Mutating a minibinder against a putative villin headpiece domain

The target is a putative villin headpiece domain from Prochlorococcus.

Target sequence: MSFKISKIFAIPLIFSSFLFDANNEFNKVNANIKNSPANKNDLDLYHGMGVSFLCNATRKGFDLDFPKTLNVASATFASVVSQKHGGKIIEKKKEQKVDMKQLQFIASLQLVESALQVCPNNVPEKIEKQFKIETERLKKLQGL

Starting binder sequence: MEEEEEEEKRKEYMAEARGQMVYNLAKQVKDKEEKKKVPKAFVAGLPEEFAGLRDIDVLLKKIDELGREEFVEFFKKKVLK

This is the structural model for those sequences.
């Protein structure tokens, strides 16, 4: 029933063509280290913000580009975790450090998953197909 | 007390992140008419506390005038106060 994408932060992932070339300005990190890891509440809030932005911007009437908006939303999630939490998350009582590219990749999958629930008509067929391919691959890796 | 301080930090991080998203998407949209849609889409459906961000022309002007860090600070001040 439910494969949880959030459980894959600990698994090294190969980036796919699903993500754009990542030379983004918000990847600049000038972090002071004192920050605590992102807990579930933090991650849920950052994720929800991204879903709201993604669905609103791509809604009929606004019609902003879904891949661009997804890239911006997922990069912002990764940036917040990196800049404010030192790239650290708490999952299953265990602290993990996750690099920016991995954070953005996972966030993008989570955002598409949520968009398919919240604003399914906004999600391009190509993006949905890529999402299914990536999640199937991750299920096989997690099924060890 | 500790919960209140933690809540305030979350609000600040959220405001900064929202400013970043608006700025970054607007900078990636090349068409001038489509670019106007970015702040419009953002403010649509937002809670009443974001009423100070309803002036789309002001947002667009600040996006053009300011760098990202300066815009995020402007945006944050509008959201948190």
């Amino acid at each position: 029933m439910s494969f949880k994408i959030s459980k894959i932060f600990a698994i090294p992932l190969i980036f796919s063509s699903f993500l754009f070339d990542a030379n983004n300005e918000f990847n600049k990190v000038n972090a002071n280290i004192k920050n605590s890891p992102a807990n579930k509440n933090d991650l849920d809030l950052y994720h929800g913000m991204g879903v709201s932005f993604l669905c609103n911007a791509t809604r009929k009437g606004f019609d902003l580009d879904f891949p661009k908006t997804l890239n911006v939303a997922s990069a912002t999630f990764a940036s917040v975790v990196s800049q404010k939490h030192g790239g650290k998350i708490i999952e299953k009582k265990k602290e993990q450090k996750v690099d920016m590219k991995q954070l953005q990749f996972i966030a993008s999958l989570q955002l598409v998953e949520s968009a398919l629930q919240v604003c399914p008509n906004n999600v391009p067929e190509k993006i949905e197909k890529q999402f299914k391919i990536e999640t199937e691959r991750l299920k096989k890796l997690q099924g060890l | 007390m500790e919960e209140e301080e933690e809540e305030e930090k979350r609000k600040e991080y959220m405001a900064e992140a929202r400013g970043q998203m608006v700025y970054n998407l607007a900078k990636q949209v090349k068409d001038k008419e489509e670019k106007k849609k970015v702040p419009k889409a953002f403010v649509a459906g937002l809670p009443e506390e974001f009423a100070g961000l309803r002036d789309i022309d002001v947002l667009l002007k600040k996006i053009d005038e300011l760098g990202r860090e300066e815009f995020v600070e402007f945006f944050k001040k509008k959201v948190l106060k």

All structures and effects on binding here are computed, not measured, and reflect how a structure prediction model judges the interface.

1. The first round applies L25V/A44I to the starting binder. L25, on helix 1, sits among target F53, K68, T69 and V72, while A44, on helix 2, rests against target F62. The variant ranks far lower, and the start remains the incumbent. No reliable binding pose emerges. Valine may be too short to fill the leucine's site, although A44I could also be responsible.

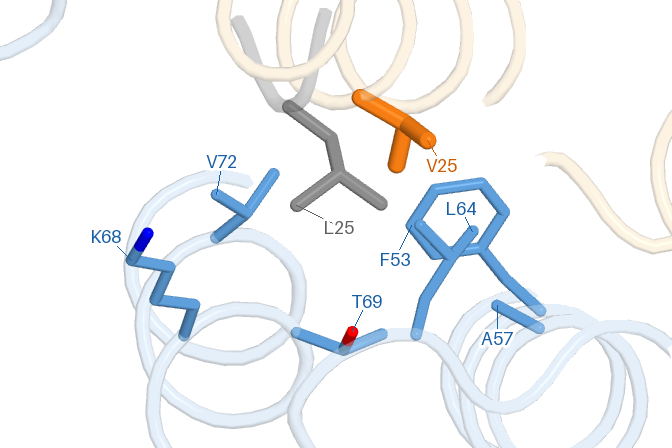
L25V overlaid on the incumbent's pose near target F53, K68, T69 and V72, with the old side chain gray, the new one orange and target residues blue. Throughout, dashed lines are the polar contacts of just the one model drawn; the discussion ignores those that don't recur across predictions.

2. K37G/F42G/A44G removes side chains from helix 2. K37 hydrogen-bonds to the backbone of target F62 and lies against F62 and L64; binder F42 and A44 touch target F53 and F62, respectively. Binding is predicted to weaken sharply. The binder cannot be placed with confidence, perhaps because the glycines both remove packing surface and loosen the helix.

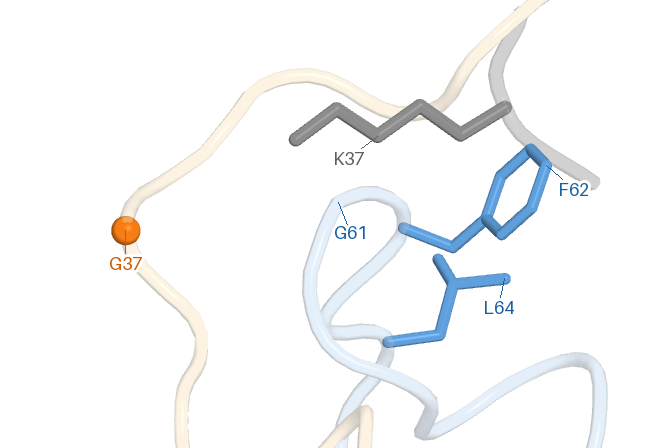
K37G superimposed on the incumbent's pose, with target G61, F62 and L64.

3. In M14F/E16M/E34D, the outgoing M14 contacts target L45, Y46 and M49, E16 forms a salt bridge with target K84, and E34 touches target L64. The predicted loss is large, and the binding geometry becomes uncertain. Methionine cannot keep the salt bridge and phenylalanine may fit poorly, but these effects cannot be separated.

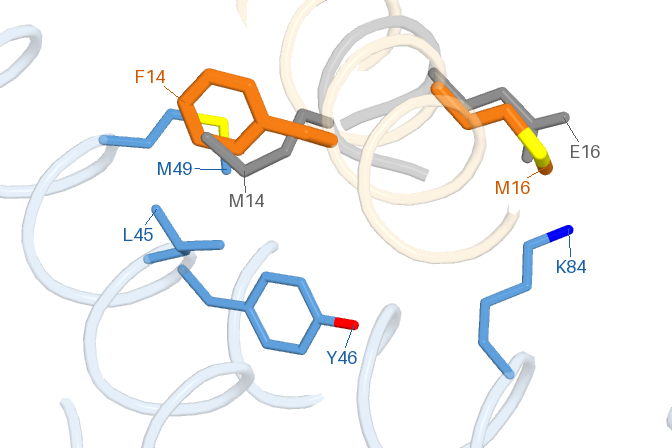
M14F and E16M laid onto the incumbent's pose beside target L45, Y46, M49 and K84.

4. R10G/V38I/A44Q changes the arginine that pairs with target D42, the valine against target L64 and the alanine against target F62. This combination ranks far below the incumbent. There is no dependable pose to inspect, so a lost charge pair or a more flexible helix 1 is only a possible cause.

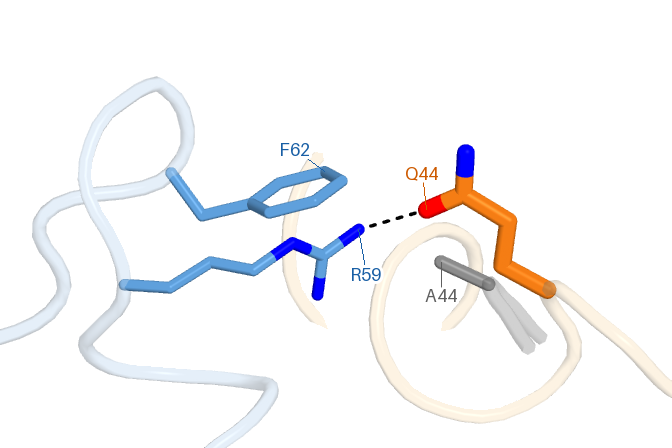
A44Q with target R59 and F62.

5. This round tests R18Y/A41S. Binder R18 lies along target M49, and A41 is tucked against target A57 and F62. The pair is predicted to be severely damaging. The model settles on no convincing arrangement of the chains, leaving no contacts to show which mutation matters.

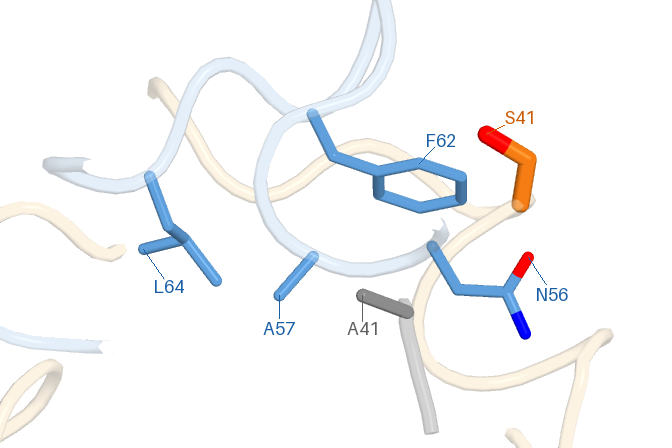
A41S overlaid on the incumbent's pose, near target N56, A57, F62 and L64.

6. A17L/R18Y/Q28S falls entirely on helix 1, where A17 and R18 touch target M49 and Q28 makes a backbone hydrogen bond to target K68. The modelled interaction gets weaker. L17 additionally reaches target Y46, T76 and V80, Y18 stays on M49, and S28 keeps the hydrogen bond. The broader contact does not explain the loss, though leucine may crowd a space suited to alanine.

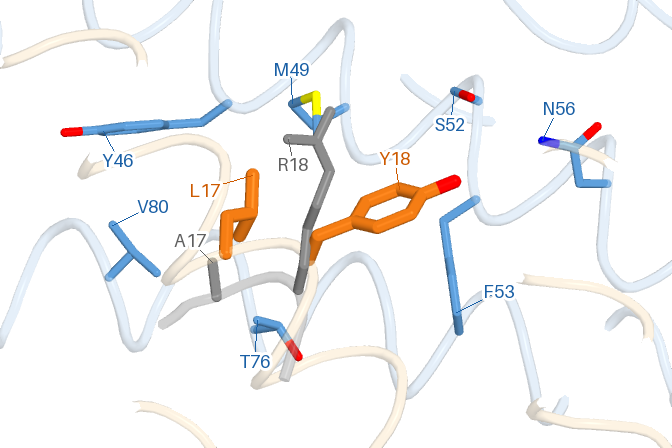
A17L and R18Y among target Y46, M49, F53, T76 and V80.

7. R10T/K37I/R68K replaces basic binder residues: R10 pairs with target D42, while K37 and R68 hydrogen-bond to the backbones of target F62 and E25, respectively. K37 also leans on target F62 and L64. A large predicted loss follows, with no trustworthy pose. The short, branched threonine and isoleucine probably cannot reproduce the reach of the side chains they replace.

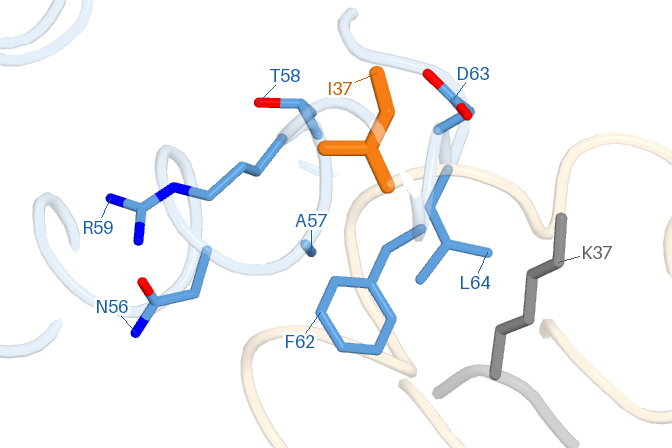
K37I laid onto the incumbent's pose, with target residues including R59, F62 and L64.

8. M14Q/R18Y alters neighbours on target M49, of which M14 also meets target L45 and Y46. The variant ranks lower, so the start is still the incumbent. Q14 retains L45 and M49 but loses Y46, and Y18 remains on M49. Binder Y13 picks up Y46, and Q20 hydrogen-bonds to target S79. A polar amide may suit this hydrophobic patch less well than methionine.

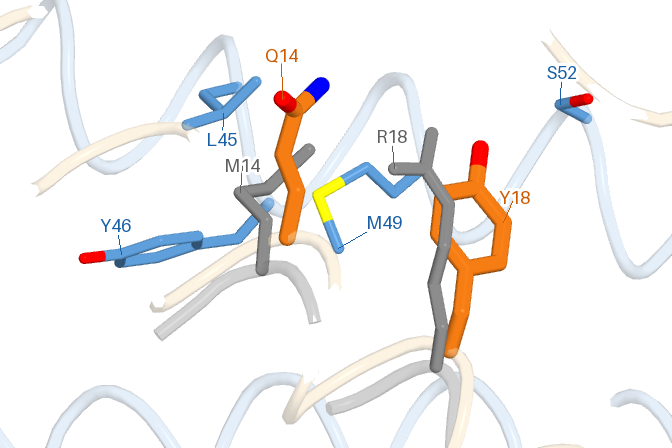
M14Q and R18Y beside target L45, Y46, M49 and S52.

9. Next is Y13I/N24S/R68K. Binder Y13 lies against target K84, N24 touches target F26, and R68 hydrogen-bonds to the backbone of target E25. The set is predicted to strengthen binding and becomes the incumbent. I13 contacts target Y46 as well as K84, and S24 sits against target V72. Binder K68 has no persistent partner, and K40 leaves target F62. Better hydrophobic packing along helix 1 is a plausible reason, although no mutation is tested alone.

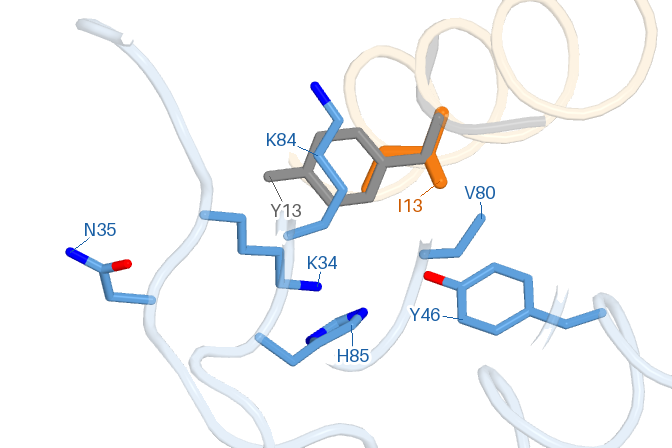
Y13I with target residues including Y46, V80, K84 and H85.

10. M14F/Q28D/K37Y is made on the new incumbent. Here M14 touches target L45 and M49, Q28 has its backbone hydrogen bond to target K68, and K37 engages target F62 and L64. The modelled interaction becomes much weaker, and the binder's placement is unresolved. The rings may be hard to accommodate; positions 14 and 37 have both figured in earlier losses.

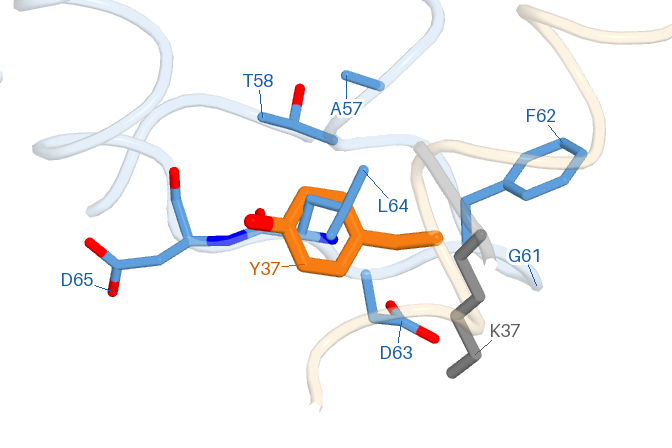
K37Y superimposed on the incumbent's pose, near target G61, F62, D63 and L64.

11. I13V/M14L/A17F reshapes the hydrophobic face of helix 1. I13 contacts target Y46 and K84, M14 contacts target L45 and M49, and A17 also meets M49. The result ranks lower. V13 loses K84, L14 keeps its partners, and F17 extends to target Y46, T76, F77 and V80. Elsewhere, binder R10 loses its salt bridge to target D42 and M21 leaves target V72, suggesting that bulk at position 17 may shift the helix.

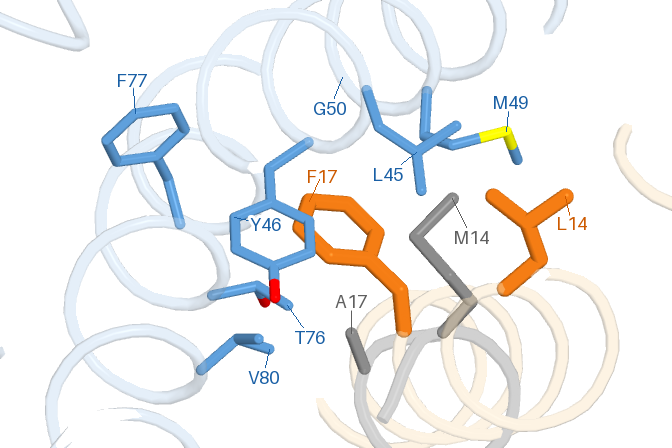
A17F and M14L among target L45, Y46, M49, T76, F77 and V80.

12. With E16K/K37I/E69K, the affected binder residues are E16, paired with target K84; K37, on target F62 and L64; and E69, which has no consistent target contact. The mutations are predicted to be highly damaging, and no credible pose results. K16 might repel K84, while isoleucine cannot donate the side-chain hydrogen bond that K37 makes.

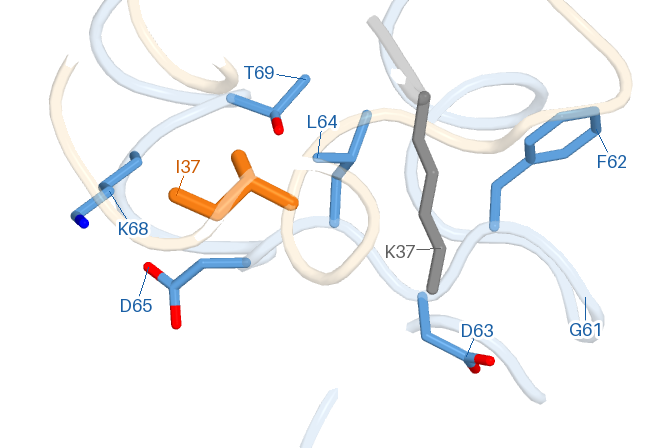
K37I overlaid on the incumbent's pose, with target F62, L64, K68 and T69 among those drawn.

13. G19L/A44E pairs a mutation at a helix 1 glycine that has no steady target partner with one at the alanine against target F62. The outcome is a predicted gain, and both are carried forward. E44 forms a salt bridge with target R59 while still touching F62. Binder Q28, K40 and F42 gain packing against target K68, F62 and F53, respectively, though M21 leaves target V72. The charge pair is a likely contributor. L19 makes no lasting contact, but may help by stiffening the helix.

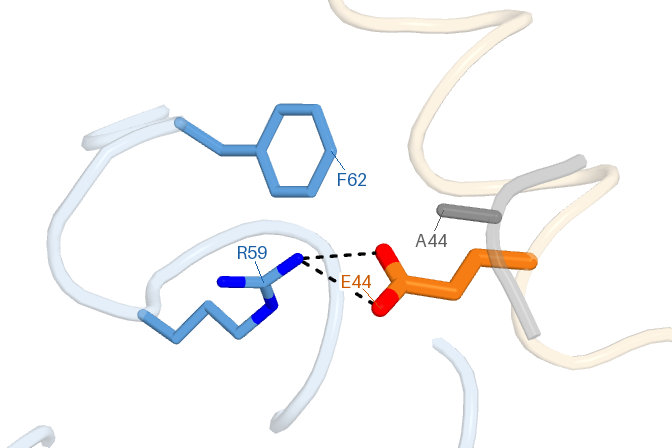
A44E beside target R59 and F62.

14. M14Q/R18Y returns on the updated incumbent, where M14 meets target L45, Y46 and M49 and R18 lies on M49. Binding is predicted to weaken. As in round 8, Q14 lacks the Y46 contact and Y18 keeps M49. The repeat suggests a local cost that persists across backgrounds, without showing which mutation carries it.

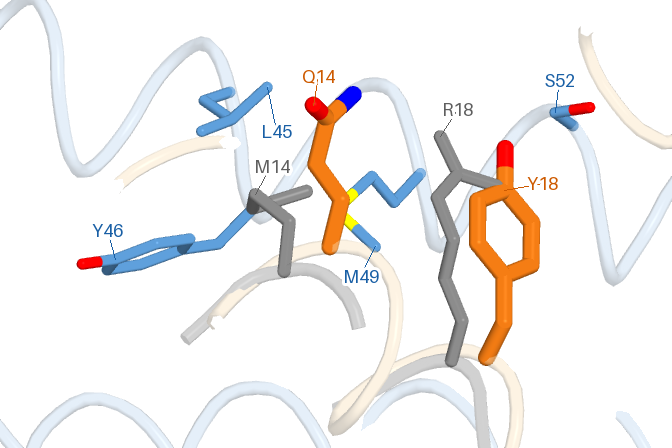
M14Q and R18Y with target L45, Y46, M49 and S52.

15. In P39A/A41S/V58L, only A41 starts with steady target contacts, to A57 and F62; P39 is in helix 2 and V58 in helix 3. The variant ranks higher and takes over as incumbent. S41 touches target N56 and F62, and M21 regains target V72, while K37 loses its hydrogen bond and F42 leaves target F53. Removing proline may let helix 2 form more regularly. A41S was also in the large loss of round 5, so serine cannot simply be credited.

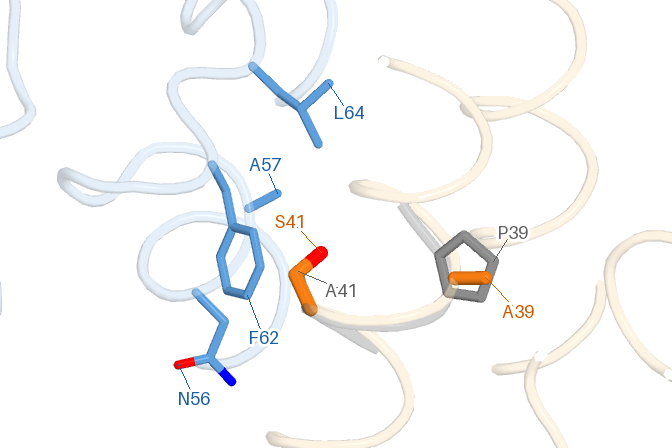
A41S and P39A with target N56, A57, F62 and L64.

16. E16M/A17P/L25E acts on helix 1. E16 pairs with target K84, A17 touches target M49, and L25 nestles among target F53, K68, T69 and V72. The predicted loss is large, with no well-defined complex. Each mutation has a plausible cost: a missing salt bridge, a proline within a helix, and a charge in a mostly nonpolar site.

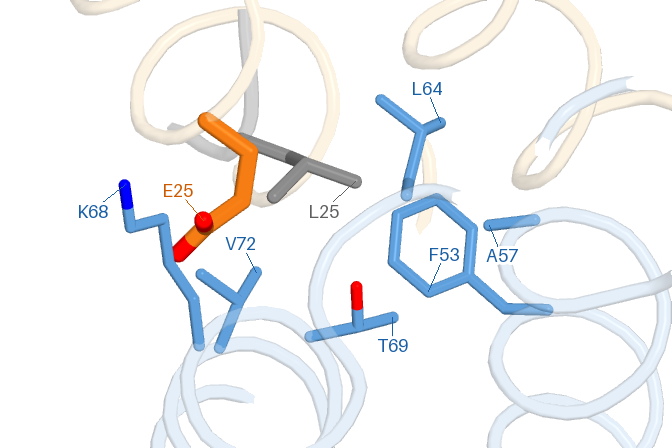
L25E laid onto the incumbent's pose, among target F53, L64, K68, T69 and V72.

17. This round introduces M21L/K40F/G45H. M21 contacts target M49, F53, V72, A73 and T76, K40 rests on target F62, and G45 only grazes target S52 and N56. The modelled interaction weakens. L21 and F40 keep the same partners, H45 hydrogen-bonds to N56, and K37 recovers its bond to the F62 backbone, but E44 comes away from F62. These contacts offer no clear explanation.

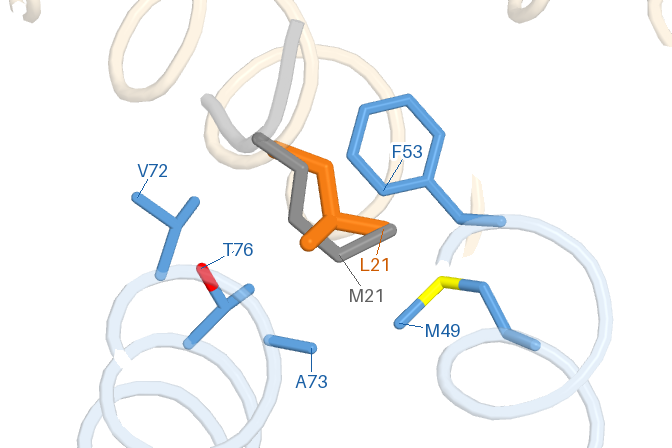
M21L surrounded by target M49, F53, V72, A73 and T76.

18. E34Y/G45F puts aromatic rings on helix 2, where E34 touches target L64 and G45 brushes target S52 and N56. It ranks below the incumbent. Y34 stays on L64 and F45 reaches target N56, R59 and F62, but binder Q28 loses both its hydrogen bond and its packing with target K68. As may also happen in round 17, a large residue at position 45 could change how the binder seats.

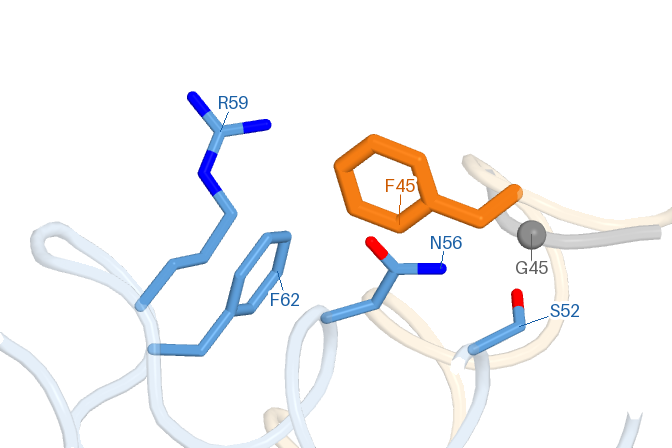
G45F near target S52, N56, R59 and F62.

19. M14F/E44D changes the methionine on target L45, Y46 and M49 and the glutamate that pairs with target R59 and touches F62. Binding is predicted to weaken greatly, and the incumbent stands. D44 keeps its partners, whereas F14 loses Y46 and binder E34 leaves target L64. Every variant containing M14F has fared very poorly, which points to the rigid ring, though a cost from the shorter aspartate is not excluded.

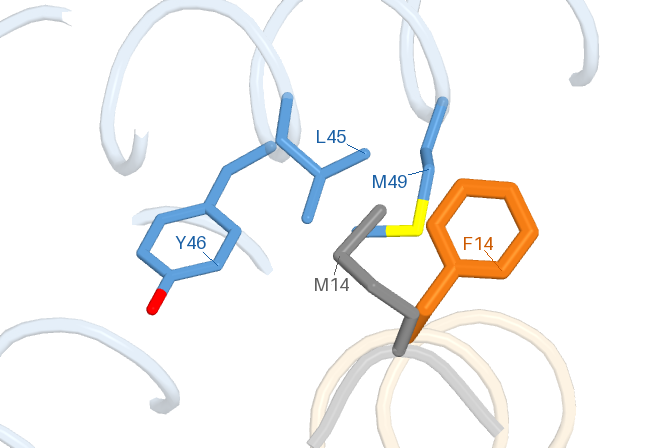
M14F beside target L45, Y46 and M49.

The best design is the incumbent from round 15. It carries Y13I/G19L/N24S/P39A/A41S/A44E/V58L/R68K, ranks far higher than the start and has a confidently predicted interface.

Final binder sequence: MEEEEEEEKRKEIMAEARLQMVYSLAKQVKDKEEKKKVAKSFVEGLPEEFAGLRDIDLLLKKIDELGKEEFVEFFKKKVLK

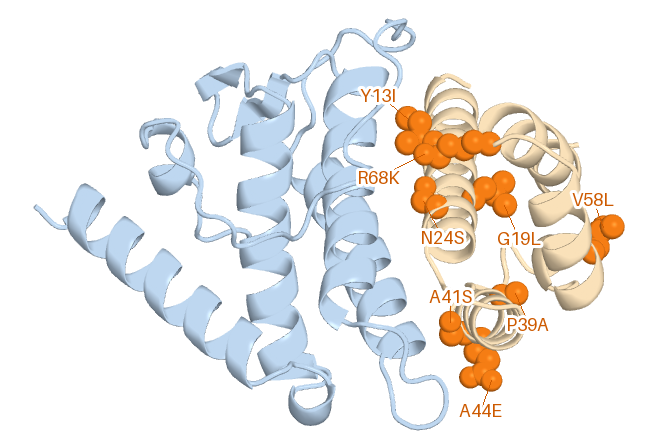
The final complex, with the target pale blue, the binder pale orange and side chains that differ from the start as orange spheres.

The predictions favor a binder whose helix 1 lays nonaromatic, hydrophobic side chains across the target's helices. Binder I13 and M14 cover the patch around target Y46, and M21 and L25 cover the one around target F53 and V72. Between them, a small A17 and a long R18 meet target M49. Polar residues complete this face: binder E16 pairs with target K84, a small S24 sits by target V72, and Q28 makes a backbone hydrogen bond to target K68.

On helix 2, they favor surrounding the target loop at F62 and L64 with binder E34, K37, V38, K40 and a small residue at 41, plus a glutamate at 44 for target R59. Every variant replacing K37 ranks far lower, although the best design does without its hydrogen bond. Replacing glycine 19 and proline 39 with better helix formers also accompanies predicted gains.

The predictions argue against phenylalanine or glutamine at binder position 14, tyrosine at 18, bulk at 17 or 45, a shortened or charged residue at 25, loss of the acid at 16, and new glycines or prolines in the contacting helices. All of these preferences are inferred from combined mutations. Added contacts alone are a poor guide, since several larger side chains touch more of the target in designs that rank lower.